The target was a DinB-like domain-containing protein from Flavobacteriaceae: MTITQIINQLGNNQYIFKSLLVLKSKEEYLWRPQPEKWCLKEIVCHLLDEERDDFRARVKHTLETPLLEMPSINPEGWVLERRYMSQNYDKQVHEFLEERNHSISWLHAQINANWNNVYQHPKLGPLSAKQFLANWLAHDYLLFGK

The starting design was an 83-residue minibinder: QPKIPATDEALRRAIELVIETSDTGSDESKRRFVEFIDEFFEDNPVSSFSPRFRRILKLLIELFIIFAPEYEDELEEYLRLLQ

This is the structural model for those sequences.
Amino acid sequence: MTITQIINQLGNNQYIFKSLLVLKSKEEYLWRPQPEKWCLKEIVCHLLDEERDDFRARVKHTLETPLLEMPSINPEGWVLERRYMSQNYDKQVHEFLEERNHSISWLHAQINANWNNVYQHPKLGPLSAKQFLANWLAHDYLLFGK
Amino acid sequence: QPKIPATDEALRRAIELVIETSDTGSDESKRRFVEFIDEFFEDNPVSSFSPRFRRILKLLIELFIIFAPEYEDELEEYLRLLQ
Repeated sequence: MTITQIINQLGNNQYIFKSLLVLKSKEEYLWRPQPEKWCLKEIVCHLLDEERDDFRARVKHTLETPLLEMPSINPEGWVLERRYMSQNYDKQVHEFLEERNHSISWLHAQINANWNNVYQHPKLGPLSAKQFLANWLAHDYLLFGK
Repeated sequence: QPKIPATDEALRRAIELVIETSDTGSDESKRRFVEFIDEFFEDNPVSSFSPRFRRILKLLIELFIIFAPEYEDELEEYLRLLQ
């Protein structure tokens, strides 16, 4: 897969997210398949936070400052720290979709960047900016549950 | 014979293995993905795959190869069959 193909697929996925997330009732977005599993509200809040602070941030870091250490994040802690269950579901959905639009615009501006830039991950070894972008796309499909 | 529930389960399983591979780089998760693909194609004729299933499975194999390029030659025939 080329960089352009990955970016285009991330863009196409925003319409899939819109189809899956918009127009949900309170009963639907608070439903849990099991007590320990996340509801859709928590998932959407998590998607928004991951878009900014995980996937886009890791790609940007590797493209722009690959020799600097990446900031640590604790996504598991975000559910309580960022009070996901007290957020407005519809607002979070719209903010996530807007954030993905921002991501796609930013990625298109990076098409001529050096996607072979490598970050030396302390546990995983060398990871290219392309591999971080591919990981971002792979995580979209985890949520789609296909 | 149609395996519509099996194809949805197959996509879910393939997604999980791609994610594990991309998050950990584990040699075992790589082998498990290839074994799963080998077994799935052995058990299911390509002619029974919907266009949507072909497109998604092809994409997942292509993503896997970005993290496990050593398996590209082994998976190339499946990519041809999914076109």

The site lay mainly along the target helix spanning Lys130 to Leu142. From the binder's first helix, Ile15 and Ile19 met target Leu142 and its neighbours, while Ser22 and Asp23 hydrogen-bonded to target Asn135. From the third, Ile66, Phe67, Leu63 and Leu59 followed the target from Lys130 to Tyr141. All structures and binding outcomes were computational predictions, and none came from an experiment.

The mutant with isoleucine in place of Leu59 was predicted to grip the target more tightly than the starting design. Isoleucine kept leucine's contacts with target Gln9 and Tyr141 and also reached Met1, suggesting that its branching suited this spot better. This mutant became the working design, the basis for further replacements and comparisons.

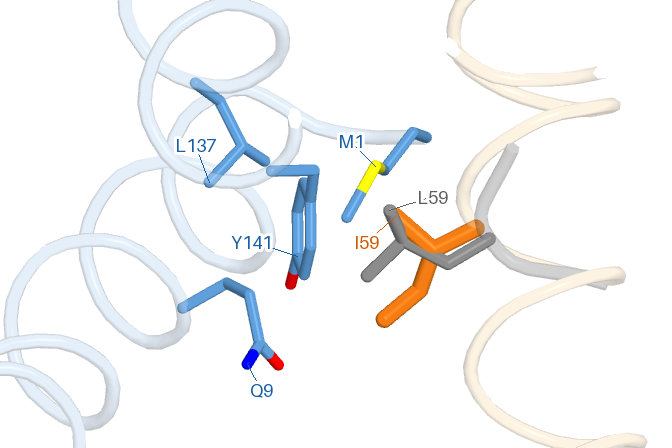
Isoleucine (new side chain, orange) in place of binder Leu59 (old, gray), with target Met1, Gln9, Leu137 and Tyr141 in blue. Only one of the repeated predictions is pictured each time, with dashes for its possible hydrogen bonds; the discussion ignores those that don't recur across predictions.

Carrying phenylalanine in place of Ser22, the binder formed a far stronger predicted interaction than the working design. Serine's hydrogen bond to target Asn135 gave way to a ring lying against Leu127, Gln131, Phe132 and Asn135. Burying this partly nonpolar patch probably outweighed the lost bond, and the replacement was carried forward.

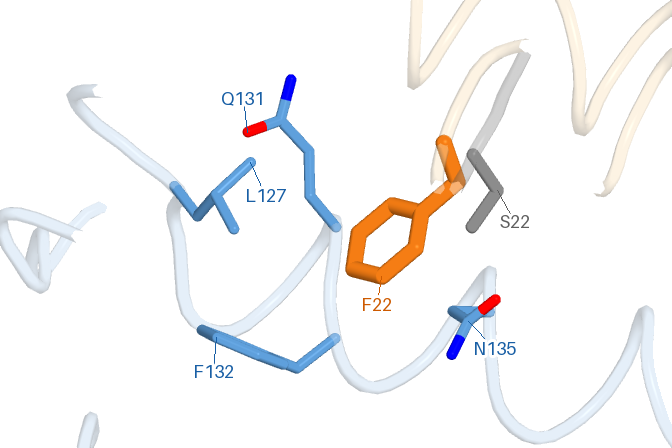
Phenylalanine in place of binder Ser22, with target Leu127, Gln131, Phe132 and Asn135.

With lysine in place of Thr24, the binder was expected to hold on about as tightly as the working design. Both side chains only grazed target Leu124 from the first helix, apparently leaving the added charge little to act on. Threonine was retained.

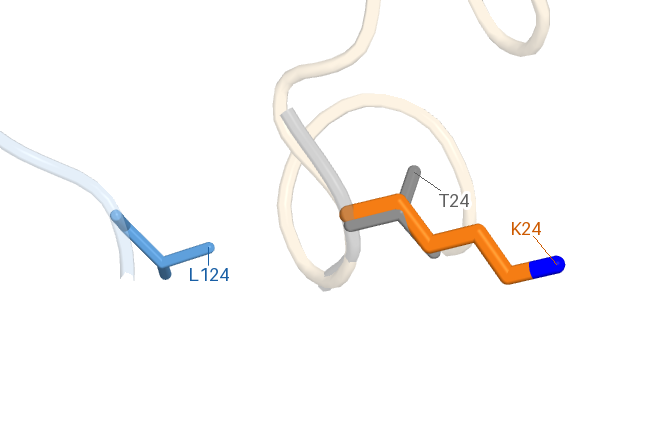
Lysine in place of binder Thr24, with target Leu124.

The mutant combining tyrosine in place of Asp23, glutamate in place of Ile66 and isoleucine in place of Phe67 had a far weaker computed grip. Asp23 by now only brushed target Leu124, whereas tyrosine hydrogen-bonded to Asn135 and lay against His139. Glutamate formed a salt bridge with target Lys130 and kept the backbone hydrogen bond to Gln131, but no longer packed against that residue. Ile67 scarcely reached target Gln131, where phenylalanine had covered Gln131, Ala134 and Asn135. The new polar bonds may not have repaid the lost packing, and none of the replacements was kept.

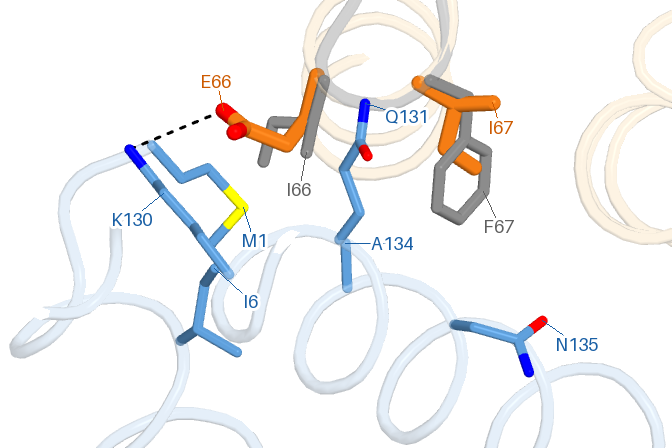
Glutamate and isoleucine in place of binder Ile66 and Phe67, with target residues including Lys130, Gln131, Ala134 and Asn135.

Carrying serine in place of Thr7, the binder matched the working design in modelled strength. Neither residue made lasting contact with the target from this loop, and threonine stayed.

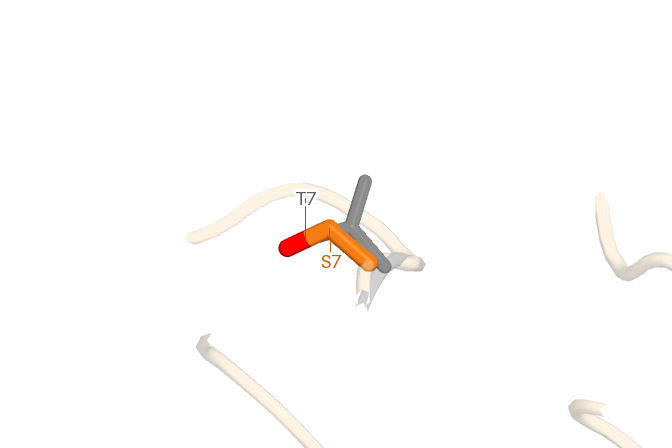
Serine in place of binder Thr7, with no target residue near enough to be drawn.

With leucine in place of Phe22, asparagine in place of Asp23 and valine in place of Ile59, the binder was predicted to hold on more loosely. Leucine reached only Asn135 of the target patch under the former ring, and valine lost target Gln9. Asparagine, like aspartate, merely skirted target Leu124, while binder Phe67 came away from target Asn135. The smaller hydrophobic side chains plausibly left the interface underfilled, although the effects could not be separated. The mutant was set aside.

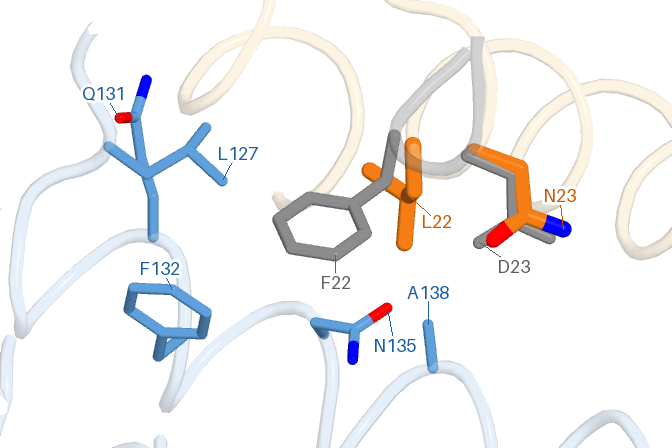
Leucine and asparagine in place of binder Phe22 and Asp23, with target Leu127, Gln131, Phe132, Asn135 and Ala138.

The mutant with leucine in place of Ile15, valine in place of Ile19 and glycine in place of Asp23 was computed to grip far less tightly. Leucine added target Ala138 to the existing Tyr141 and Leu142 contacts, but valine lost Ala138 and His139, keeping only Leu142. Binder Ile59 also lost target Gln9. Glycine left the marginal contact with target Leu124 unchanged, though its flexibility may have destabilized the first helix. All three replacements were dropped.

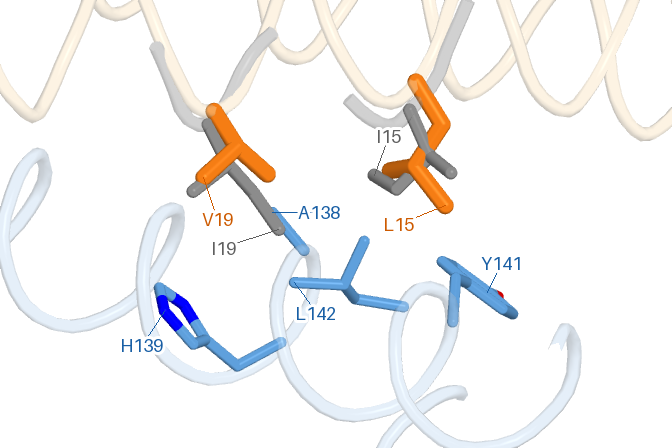
Leucine and valine in place of binder Ile15 and Ile19, with target Ala138, His139, Tyr141 and Leu142.

Carrying phenylalanine in place of Glu16, the binder formed a predicted interaction comparable to that of the working design. Glutamate had lightly touched target Leu142 from the first helix, and the ring found no stable partner, so it presumably buried little target surface. It was not adopted.

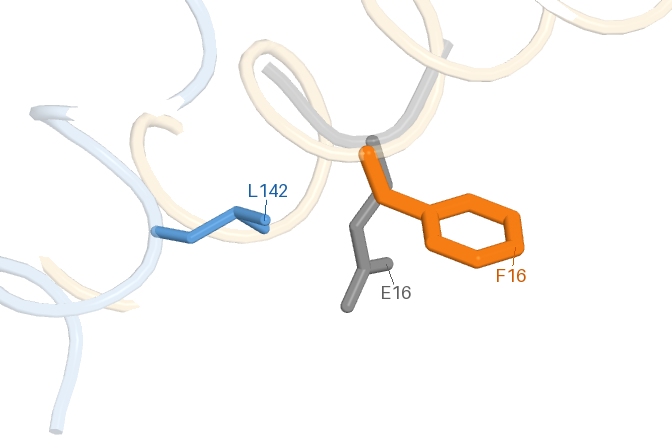
Phenylalanine in place of binder Glu16, with target Leu142.

With methionine in place of Ile19, the binder's expected hold was about the same. Methionine lay against target Ala138, His139 and Leu142 just as isoleucine had, suggesting that another nonpolar chain of sufficient reach could serve here. Isoleucine remained.

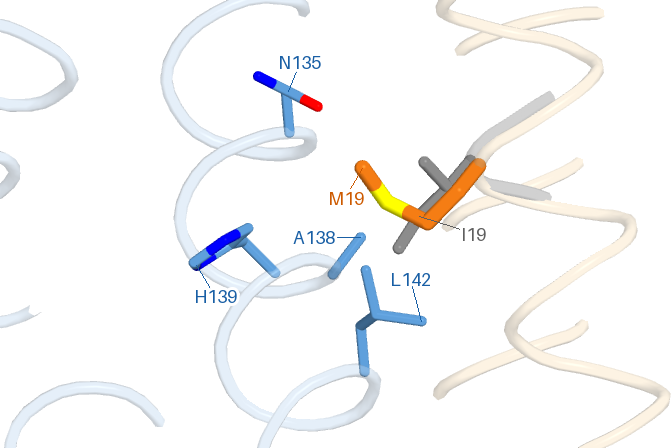
Methionine in place of binder Ile19, with target Asn135, Ala138, His139 and Leu142.

The mutant with leucine in place of Phe67 was modelled as gripping about as tightly as the working design. Leucine retained target Gln131 but lost Ala134 and Asn135, and binder Phe22 parted from target Gln131. Those contacts appeared dispensable in this setting, but with no gain the replacement was not kept.

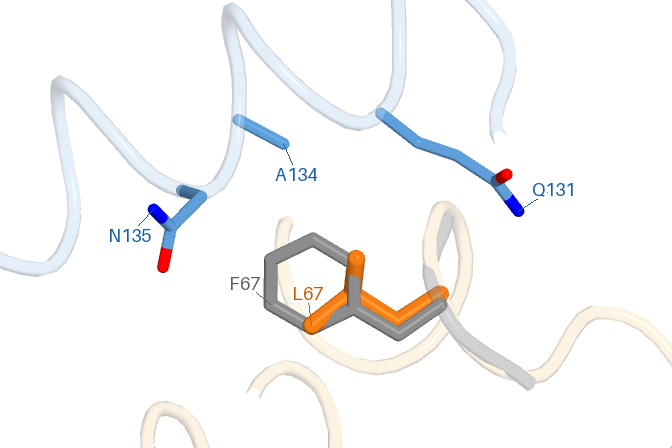
Leucine in place of binder Phe67, with target Gln131, Ala134 and Asn135.

Carrying phenylalanine in place of Leu63, the binder formed a weaker computed interaction. Leucine had rested on target Ala134, Leu137 and Ala138. The ring gave up Ala134 and extended to Met1 and Tyr141, while binder Ile59 lost target Gln9. Extra bulk so close to the target helix may have disturbed neighbouring packing, and leucine was retained.

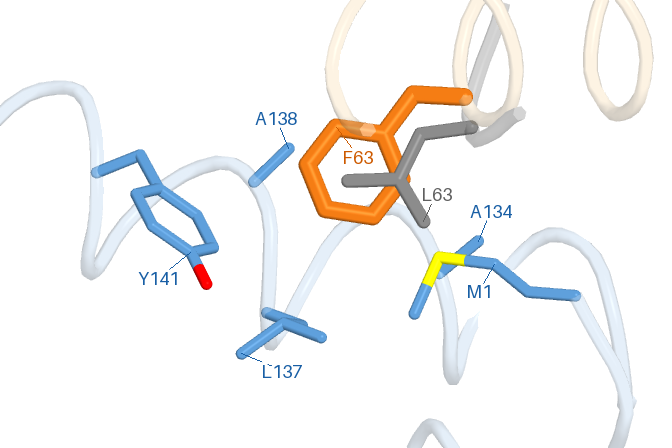
Phenylalanine in place of binder Leu63, with target Met1, Ala134, Leu137, Ala138 and Tyr141.

With valine in place of Ile19, alanine in place of Asp23 and tyrosine in place of Phe67, the binder was expected to hold on more loosely. Valine lost target His139, and alanine remained at the fringe near target Leu124. Tyrosine kept target Gln131 but exchanged Ala134 and Asn135 for Leu127. Binder Phe22 meanwhile left target Leu127, Gln131 and Phe132 for Ala138. Tyrosine may have displaced that ring, but no single replacement could be blamed, and the working design stood.

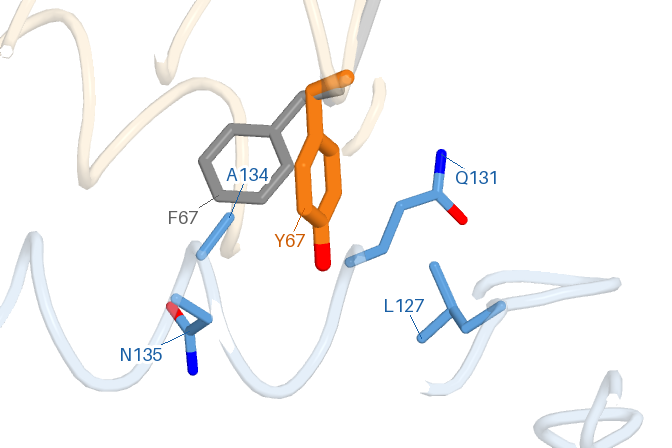
Tyrosine in place of binder Phe67, with target Leu127, Gln131, Ala134 and Asn135.

The mutant with tyrosine in place of Phe22 was predicted to grip less tightly. Tyrosine kept target Asn135 but lost Leu127, Gln131 and Phe132, and binder Phe67 also lost target Gln131. The added hydroxyl was probably difficult to bury where the unsubstituted ring had fitted. Phenylalanine stayed.

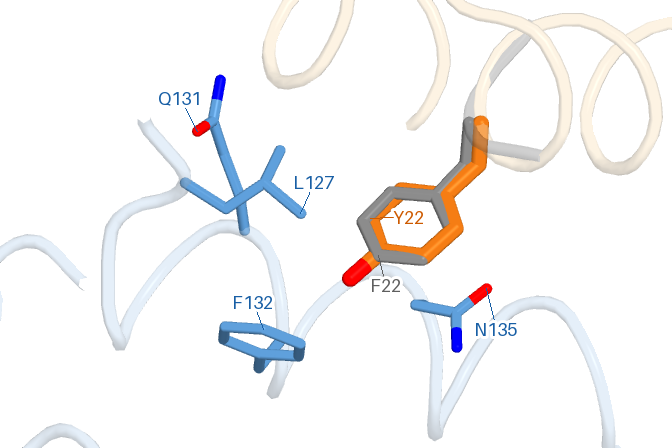
Tyrosine in place of binder Phe22, with target Leu127, Gln131, Phe132 and Asn135.

Carrying arginine in place of Lys3, methionine in place of Phe22 and glutamate in place of Arg80, the binder roughly matched the working design in computed strength. Binder positions 3, in a loop, and 80, in the fourth helix, had no persistent target contact before or after. Methionine kept target Asn135 and traded the ring's other partners for Ala134 and Ala138, while binder Phe67 lost target Ala134 and Asn135. This alternative nonpolar packing may have offset the losses. Nothing was carried forward.

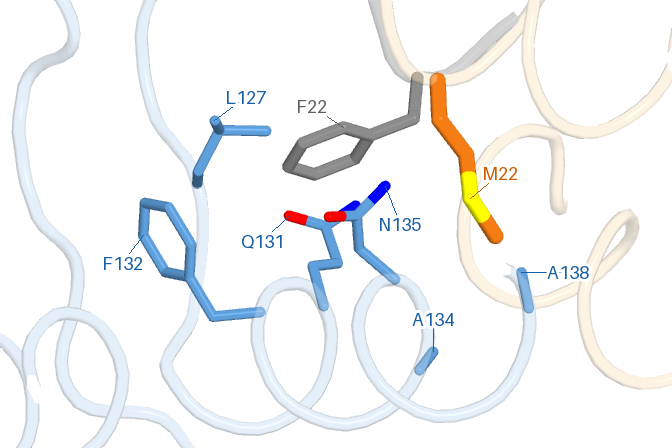
Methionine in place of binder Phe22, with target Leu127, Gln131, Phe132, Ala134, Asn135 and Ala138.

With methionine in place of Phe67, the binder was predicted to hold on about as tightly as before. Methionine met target Leu127 instead of Gln131, Ala134 and Asn135, and binder Phe22 shifted from target Leu127, Gln131 and Phe132 to Ala134 and Ala138. The two binder positions thus seemed able to share this surface in more than one way. The working design was unchanged.

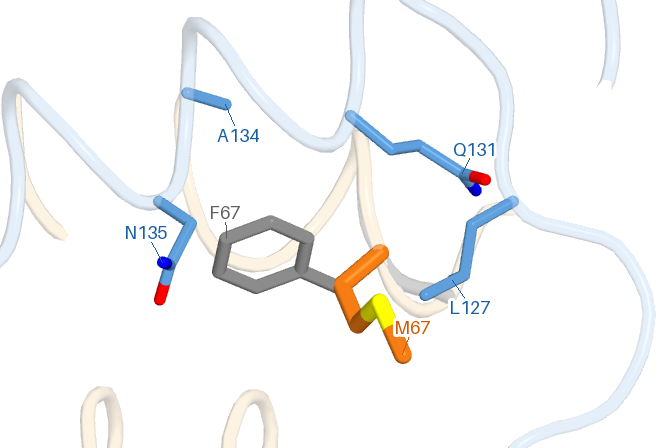
Methionine in place of binder Phe67, with target Leu127, Gln131, Ala134 and Asn135.

The mutant with alanine in place of Ile15, isoleucine in place of Phe40 and leucine in place of Arg52 had a tighter predicted grip. Alanine kept target Tyr141 but lost Leu142. Position 40, in the binder's second helix, stayed out of the interface, while Leu52 in the third grazed target Phe144, where arginine had made no lasting contact. Binder Asp8 and Arg12 gained packing against target Phe144, with Arg12 also reaching Leu142, although binder Ile66 lost its backbone hydrogen bond to target Gln131. The smaller alanine may have let the first helix settle toward the target's terminal loop, but its contribution was not isolated. All three replacements were kept.

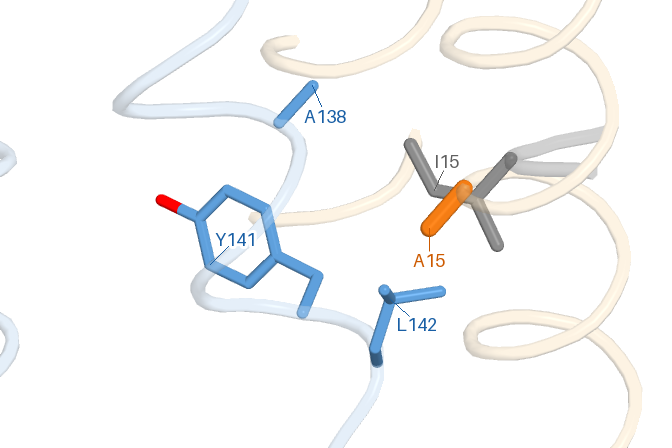
Alanine in place of binder Ile15, with target Ala138, Tyr141 and Leu142.

This mutant, differing from the start by Ala15, Phe22, Ile40, Leu52 and Ile59, was the best overall. Its interface was modelled with confidence, and its predicted binding was far stronger than that of the starting design.

Its sequence was: QPKIPATDEALRRAAELVIETFDTGSDESKRRFVEFIDEIFEDNPVSSFSPLFRRILKILIELFIIFAPEYEDELEEYLRLLQ

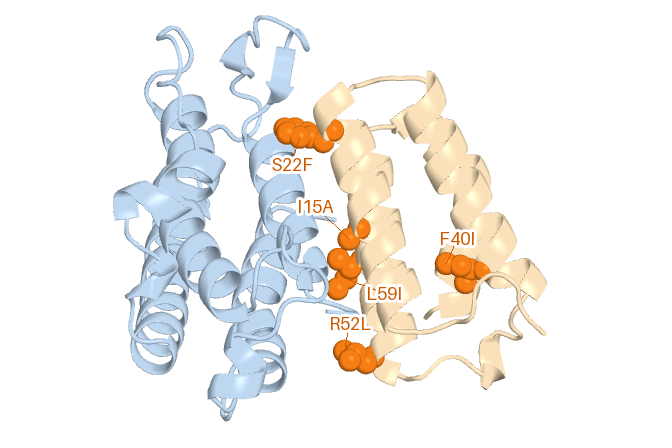
The whole final complex, with the target pale blue, the binder pale orange and side chains differing from the start as orange spheres.

Overall, the predictions favored a largely nonpolar face formed by the binder's first and third helices. Phenylalanine at position 22, against target Leu127, Gln131, Phe132 and Asn135, gave the largest gain, and methionine was tolerated there in combination. Position 19 suited isoleucine or methionine, both reaching target His139. Isoleucine was preferred at 59, against target Met1, Gln9 and Tyr141, and leucine at 63, over target Ala134, Leu137 and Ala138. Binder Ile66 covered target Lys130 and Gln131, while position 67 accepted phenylalanine, leucine or methionine. At the other end, binder Asp8, Leu11, Arg12 and Ile56 gathered around target Phe144, with binder Ala15, Ile40 and Leu52 supported only as a set.

The predictions disfavored serine or tyrosine at binder position 22 and phenylalanine at 63. Valine at 19 or 59, leucine at 22, glutamate at 66 with isoleucine at 67, and every replacement of Asp23 occurred only in combinations with weaker predicted binding, so they warranted caution without being individually excluded.